User: How does a nanobody grip a mostly helical surface where greasy side chains sit among charged ones? The target is an Enterobacteriaceae antitoxin Xre/MbcA/ParS toxin-binding domain-containing protein.

Target sequence: MIQTIRDSVLSKEEGEKIIRFLRVMSAAVEYFGNKAKAKEWLDKPSRALSYKKPIELISSESGAQTVLNLIGRMSYGVYS

Starting nanobody: QVQLVESGGGLVQPGGSLRLSCAASGFTSSIDLMAWFRQAPGKEREGVSWLAVDVGLGTYVDSVKDRFTISRHNANNTVYLQMNMLKPEDTAIYYCAAIVPISRYNFSNAEVYWGQGTQVTVSS

This is the structural model for those sequences.
Amino acid sequence: MIQTIRDSVLSKEEGEKIIRFLRVMSAAVEYFGNKAKAKEWLDKPSRALSYKKPIELISSESGAQTVLNLIGRMSYGVYS
Amino acid sequence: QVQLVESGGGLVQPGGSLRLSCAASGFTSSIDLMAWFRQAPGKEREGVSWLAVDVGLGTYVDSVKDRFTISRHNANNTVYLQMNMLKPEDTAIYYCAAIVPISRYNFSNAEVYWGQGTQVTVSS
Repeated sequence: MIQTIRDSVLSKEEGEKIIRFLRVMSAAVEYFGNKAKAKEWLDKPSRALSYKKPIELISSESGAQTVLNLIGRMSYGVYS
Repeated sequence: QVQLVESGGGLVQPGGSLRLSCAASGFTSSIDLMAWFRQAPGKEREGVSWLAVDVGLGTYVDSVKDRFTISRHNANNTVYLQMNMLKPEDTAIYYCAAIVPISRYNFSNAEVYWGQGTQVTVSS
């Protein structure tokens, strides 16, 4: 029997944690076009994140959204 | 046939360490995420740590940060969970999971595959 995140033993809350993690990873890889560059960025302290590593923020809903917003700003060239 | 096999569980004293392993085999599609979940008696299954396979980075729930480390074997689809400074509240059945996406636009339809679970008991 094939389970999906939506139709598995996971609660909605637990499923959403997985989904947002995947969204951040996908967004980073898409922006950099390169898995190695995405890894480097995710694992490196960022001035825009008060010198926290993006990977350390995405364990929470608010932290993951902050990282997604930052990637969005970089995509539109407003990051400096 | 798709298979996830956990190992490494056992009985350990508080403050001790254990290393869990999860070997994945039989997958024909790329696995995007390998994860560890746990379930204590009478509680819902909860996430512990998950690793983005393509990127090679993992994250952790707050209760295990700085104590647990998720890692991947370079040569195969084996993922480890190094558990240090174990506490009685870490007692649970630990499950390995593999997430195989169908679409990058709708992750809620990604397939989830589960291992059989391995018992971790932390007791003095």

Model: It has to cover the greasy parts without stranding charges away from water. All structures and outcomes here are computed, not measured. Numbering runs sequentially along each chain, and each variant is compared with the template, the best nanobody so far.

User: Are G58V and I99W together bad news for binding?

Model: Yes, predicted binding suffers badly. In CDR3, W99 rests against target I18 and L22, which isoleucine only grazed, while CDR2's V58 has no stable contact. Binder W50 loses target K17, and F107 loses target I19. Crowding is plausible, but either swap could be responsible.

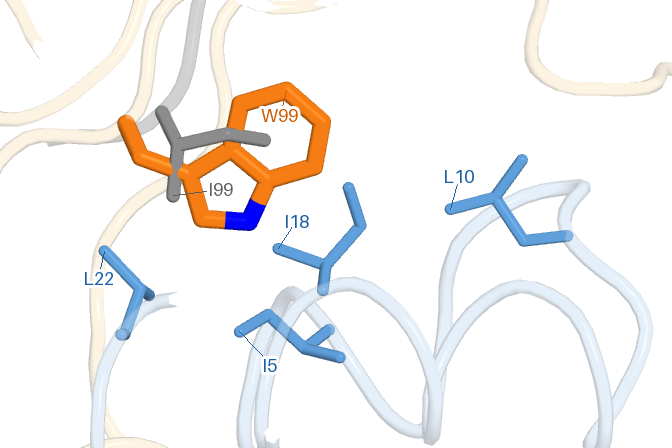
I99W near target I5, L10, I18 and L22, with the old side chain gray, the new one orange and target residues blue. Each close-up shows one of several predicted models, with close polar atoms joined by dashes; some don't hold up in repeat predictions, and the text doesn't count them.

User: Is L33R harmful or helpful to the complex?

Model: Very harmful, the model predicts, and no reliable pose emerges. This CDR1 leucine lies against target F21 and L22, a greasy patch that probably cannot accommodate a long, charged side chain.

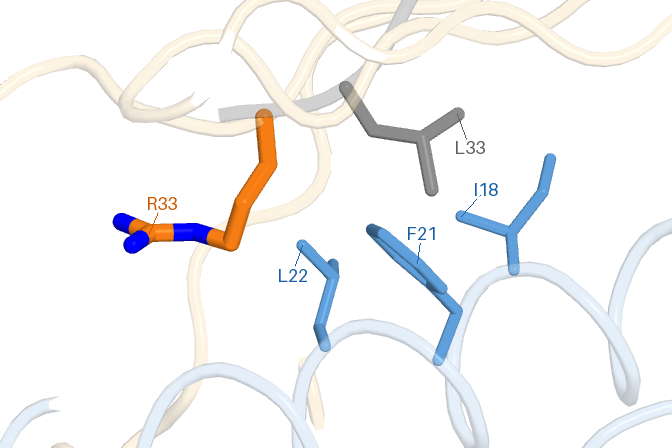
L33R beside target I18, F21 and L22.

User: What's A110F likely to do to binding?

Model: Likely nothing. The CDR3 ring reaches target L10, I18 and I19, but alanine's packing and backbone hydrogen bond with target I5 disappear, as does binder S108's bond to target R6. Gains and losses may cancel.

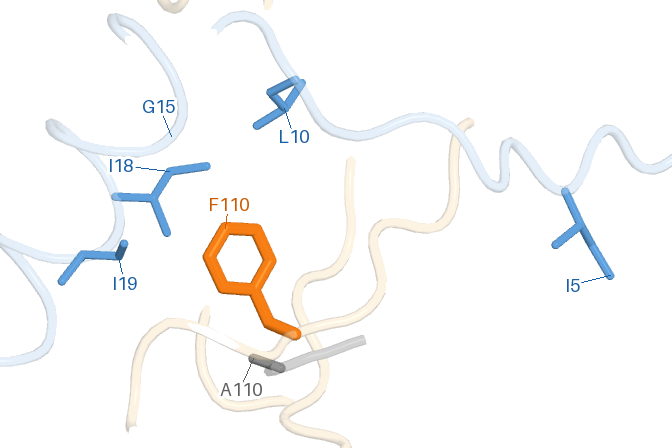
A110F among target I5, L10, I18 and I19.

User: Is N109H bad news?

Model: No, the predicted news is neutral. This CDR3 asparagine only brushes target T4, and histidine brushes T4 and R6, so little seems at stake.

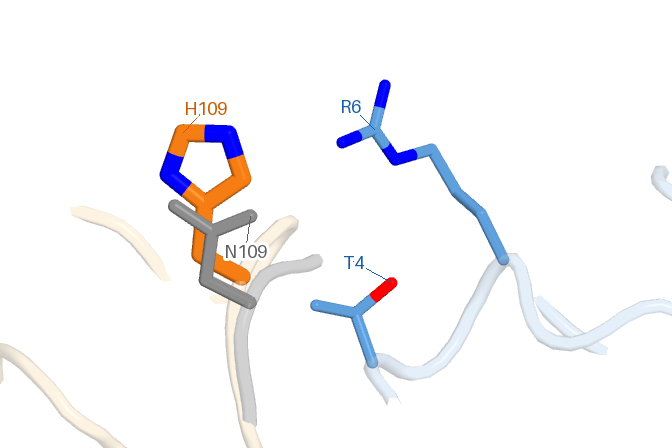
N109H near target T4 and R6.

User: Do L51I and A110M harm or help?

Model: Neither; the prediction is roughly neutral. Binder position 51 skims target F21 either way. M110 keeps the backbone bond to target I5 while its packing moves to target L22, and binder S108 loses its bond to target R6.

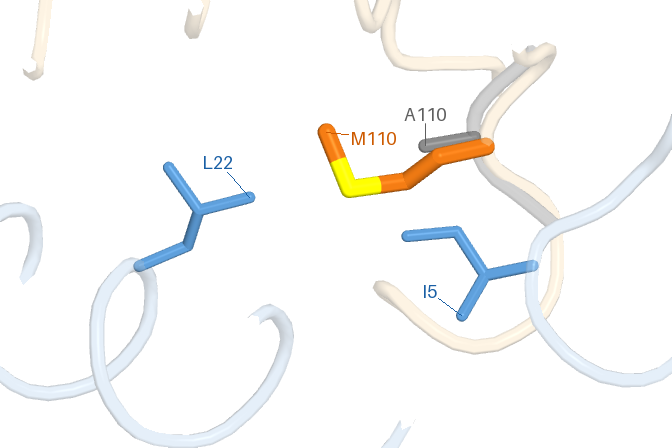
A110M with target I5 and L22.

User: What's V55K likely to do?

Model: Likely diminish binding sharply, with no dependable pose. CDR2's valine nestles against target M25 and K39. Lysine probably fits poorly there and brings positive charge beside another lysine.

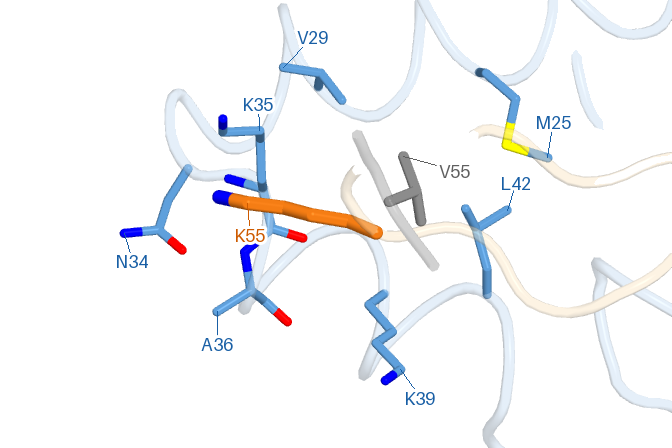
V55K laid onto the template's pose, near target M25, K35 and K39.

User: Are V55N and F107S bad news?

Model: Yes, predicted binding suffers heavily and the pose becomes uncertain. Besides the valine's contacts, CDR3 gives up a ring spanning target I19, L22, R23 and S26. Both swaps replace greasy surface with polar groups, so their effects cannot be separated.

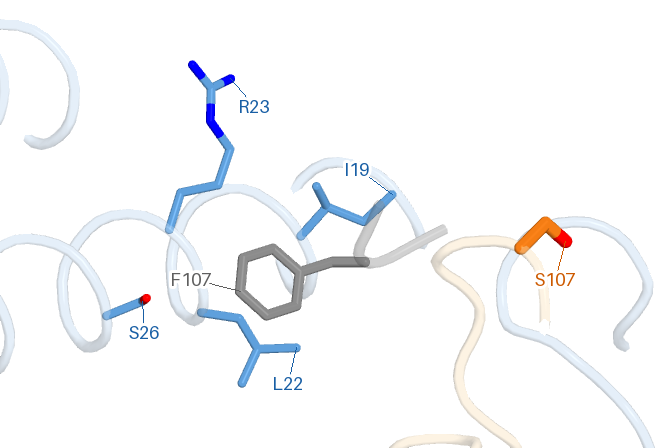
F107S laid onto the template's pose, by target I19, L22, R23 and S26.

User: Is A52S harmful or helpful?

Model: Helpful, by prediction, and it joins the template. In CDR2, serine sits against target F21 and M25 just as alanine does. It stays small while adding a hydroxyl, but the contacts don't explain the gain.

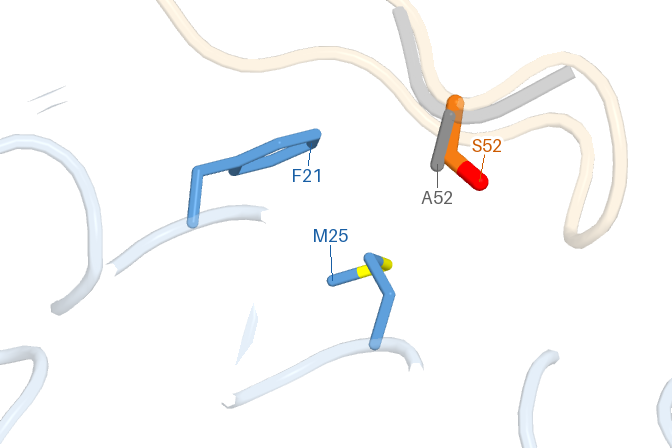
A52S against target F21 and M25.

User: What are V55T and R104T likely to do?

Model: Likely diminish binding greatly. T55 keeps target M25 but loses K39, and CDR3 position 104 loses its faint touch on target S26. The pose shifts, breaking framework contacts with target V9 and E14. Threonine is valine-shaped, so polarity may matter, though neither swap is isolated.

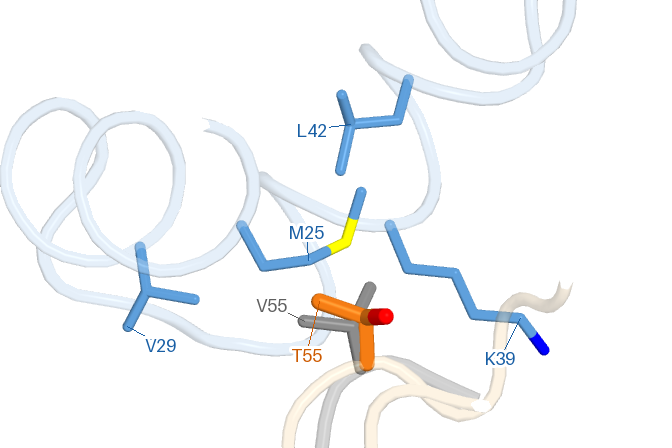
V55T near target M25, V29, K39 and L42.

User: Is G58P bad news?

Model: Yes, predicted binding suffers. Proline grazes target I55 as glycine does, yet binder L33 loses target L22. Its rigid backbone may distort CDR2 and disturb neighboring packing.

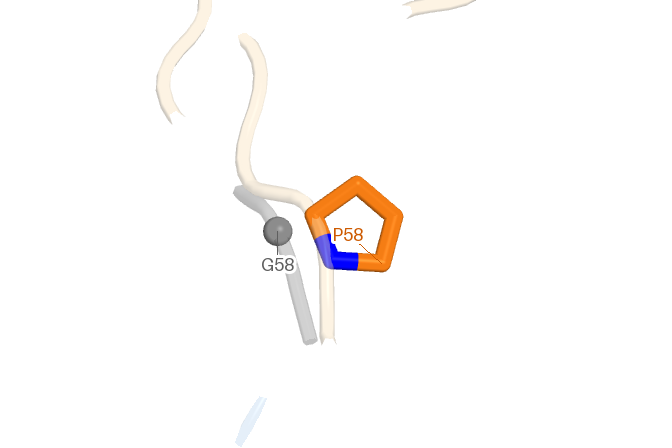
G58P, with no target residue close enough to draw.

User: Are G56D, G58A and A110F harmful or helpful together?

Model: Helpful in the model, and all three enter the template. In CDR2, D56 turns glycine's glancing contact with target K39 into a salt bridge and a backbone hydrogen bond, while A58 barely reaches the target. F110 lies against target Q3, I5, I19 and L22, with backbone bonds to T4 and R6. A110F alone was neutral earlier, making the charge pair an appealing but unproven explanation.

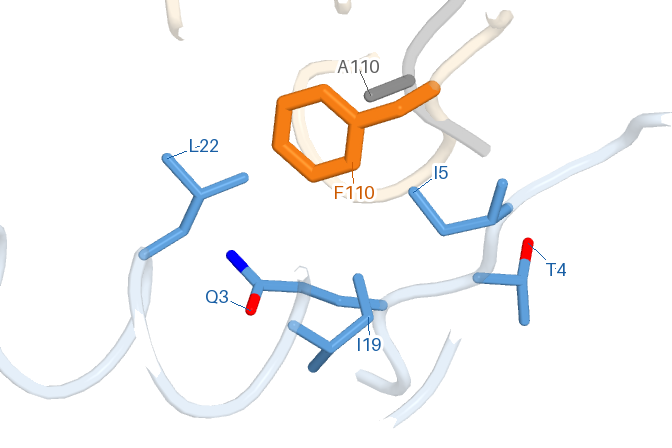
A110F among target Q3, T4, I5, I19 and L22.

User: What are L33I and P101R likely to do?

Model: Likely enhance binding, and both are carried forward. I33 preserves leucine's packing on target F21 and L22. In CDR3, R101 reaches target L22, presumably with its hydrocarbon stem, where proline had no lasting contact. Hydrogen bonds to target T4 and K39 drop out, and neither swap can be credited alone.

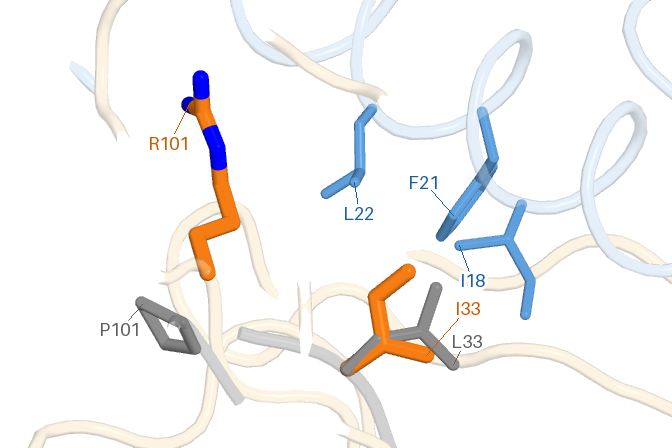
L33I and P101R near target I18, F21 and L22.

User: Is D54R bad news?

Model: Yes, predicted binding suffers severely. CDR2's aspartate forms a salt bridge with target K35, whereas arginine finds no stable partner, probably because like charges repel. The pose moves, and binder D56 and F107 lose packing on target K39 and L22, respectively.

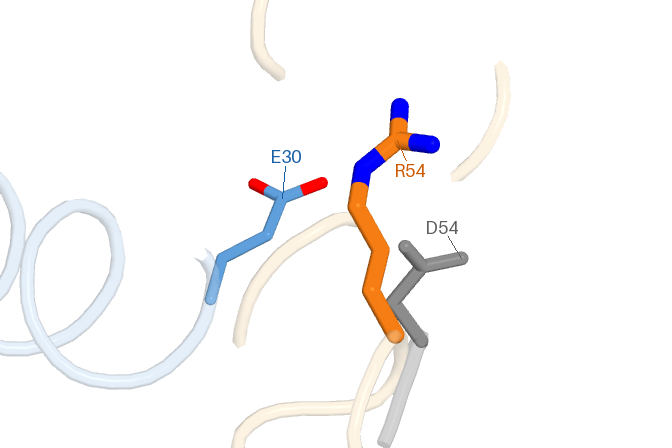
D54R near target E30, with the old binder laid onto the new pose.

User: Do W50V, S52I and D54H harm or help?

Model: They are predicted to do great harm, leaving no trustworthy pose. CDR2 loses the tryptophan covering target K17 and F21, gains bulk beside target F21 and M25, and gives up the acid paired with target K35. Any of these could be responsible.

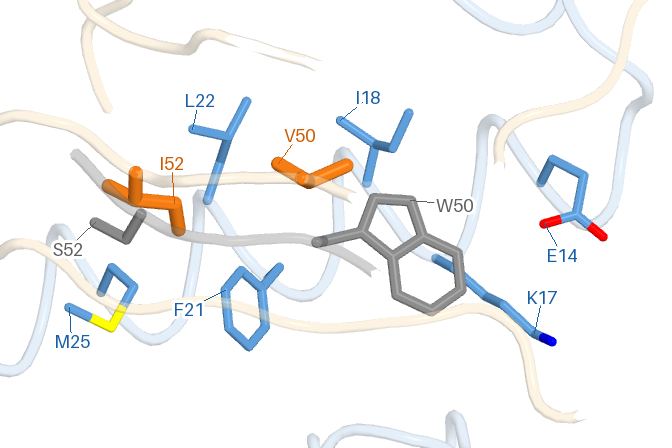
S52I and W50V near target K17, I18, F21 and M25.

User: What's L57D likely to do?

Model: Likely diminish binding drastically, with no convincing pose. This CDR2 leucine tucks among target K39, L42, D43 and I55. Despite the nearby lysine, aspartate would face two greasy residues and another acid, which probably explains the loss.

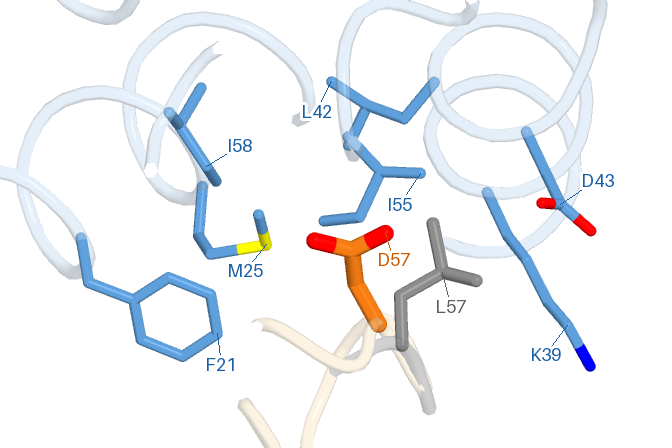
L57D laid onto the template's pose, among target K39, L42, D43 and I55.

User: Are D54G, A58G and S108R bad news?

Model: Yes, predicted binding suffers greatly. G54 cannot form the salt bridge to target K35, G58 loses a light touch on target I55, and position 108 skims target I19 either way. The missing bridge fits the D54R result, though two added glycines may also loosen CDR2.

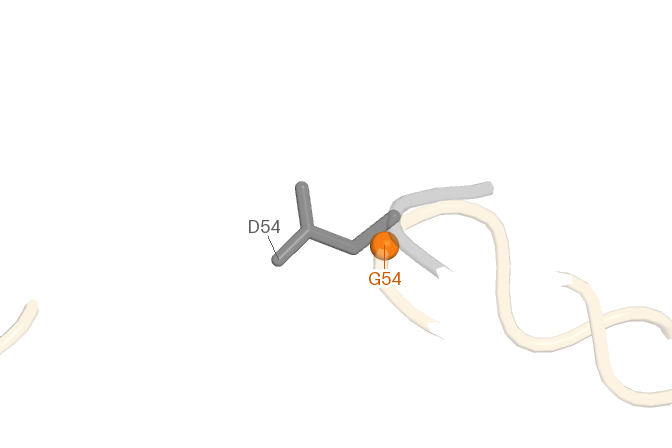
D54G, with the old binder laid onto the new pose and no target residue close enough to draw.

User: Are S52E, V55F and F107A harmful or helpful?

Model: Strongly harmful, by prediction. F55 spreads onto target F21, L42, D43 and I55, but E52 loses target M25 and A107 keeps only target R23. The pose shifts and binder W50 leaves target F21, so one residue's wider reach doesn't rescue the combination.

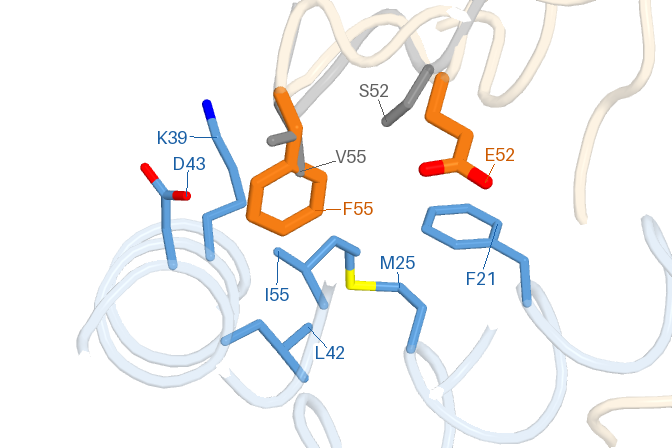
V55F and S52E near target F21, M25, K39 and L42, with the old binder laid onto the new pose.

User: What are I33V, D56G and F110R likely to do?

Model: Likely diminish binding steeply, with no settled pose. The binder trims its packing on target F21 and L22, drops the bridge to target K39, and replaces the ring on target I18 and I19 with a charge. Each could contribute.

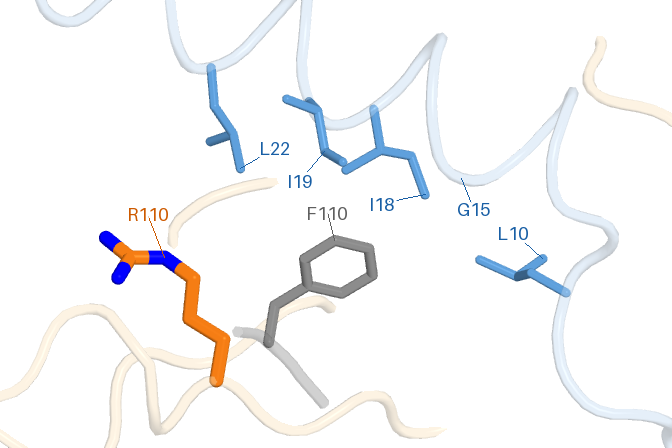
F110R laid onto the template's pose, near target L10, I18, I19 and L22.

User: Which design is best overall?

Model: The template carrying L33I, A52S, G56D, G58A, P101R and A110F. Its predicted binding is far better than the start's, and its interface is modelled with confidence.

Final nanobody: QVQLVESGGGLVQPGGSLRLSCAASGFTSSIDIMAWFRQAPGKEREGVSWLSVDVDLATYVDSVKDRFTISRHNANNTVYLQMNMLKPEDTAIYYCAAIVRISRYNFSNFEVYWGQGTQVTVSS

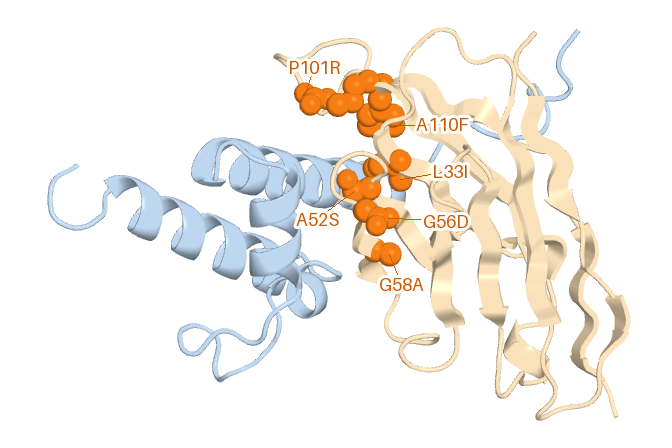
The final complex, with the target pale blue, the binder pale orange and side chains that differ from the start as orange spheres.

User: So what does this target want from a binder?

Model: The predictions favor greasy cover for target I18, I19, F21 and L22, supplied by binder I33, W50, F107 and F110, with R101 alongside. In CDR2, they favor a small serine at 52, valine at 55 against target M25, and leucine at 57 against target L42 and I55. Acids at binder 54 and 56 pair with target K35 and K39, while framework R45 pairs with target D7.

They disfavor charge at binder 33, 55 or 57, arginine at 54 and proline at 58. Shrinking the aromatics at binder 50 and 107 also looks risky, though that evidence comes only from combined swaps.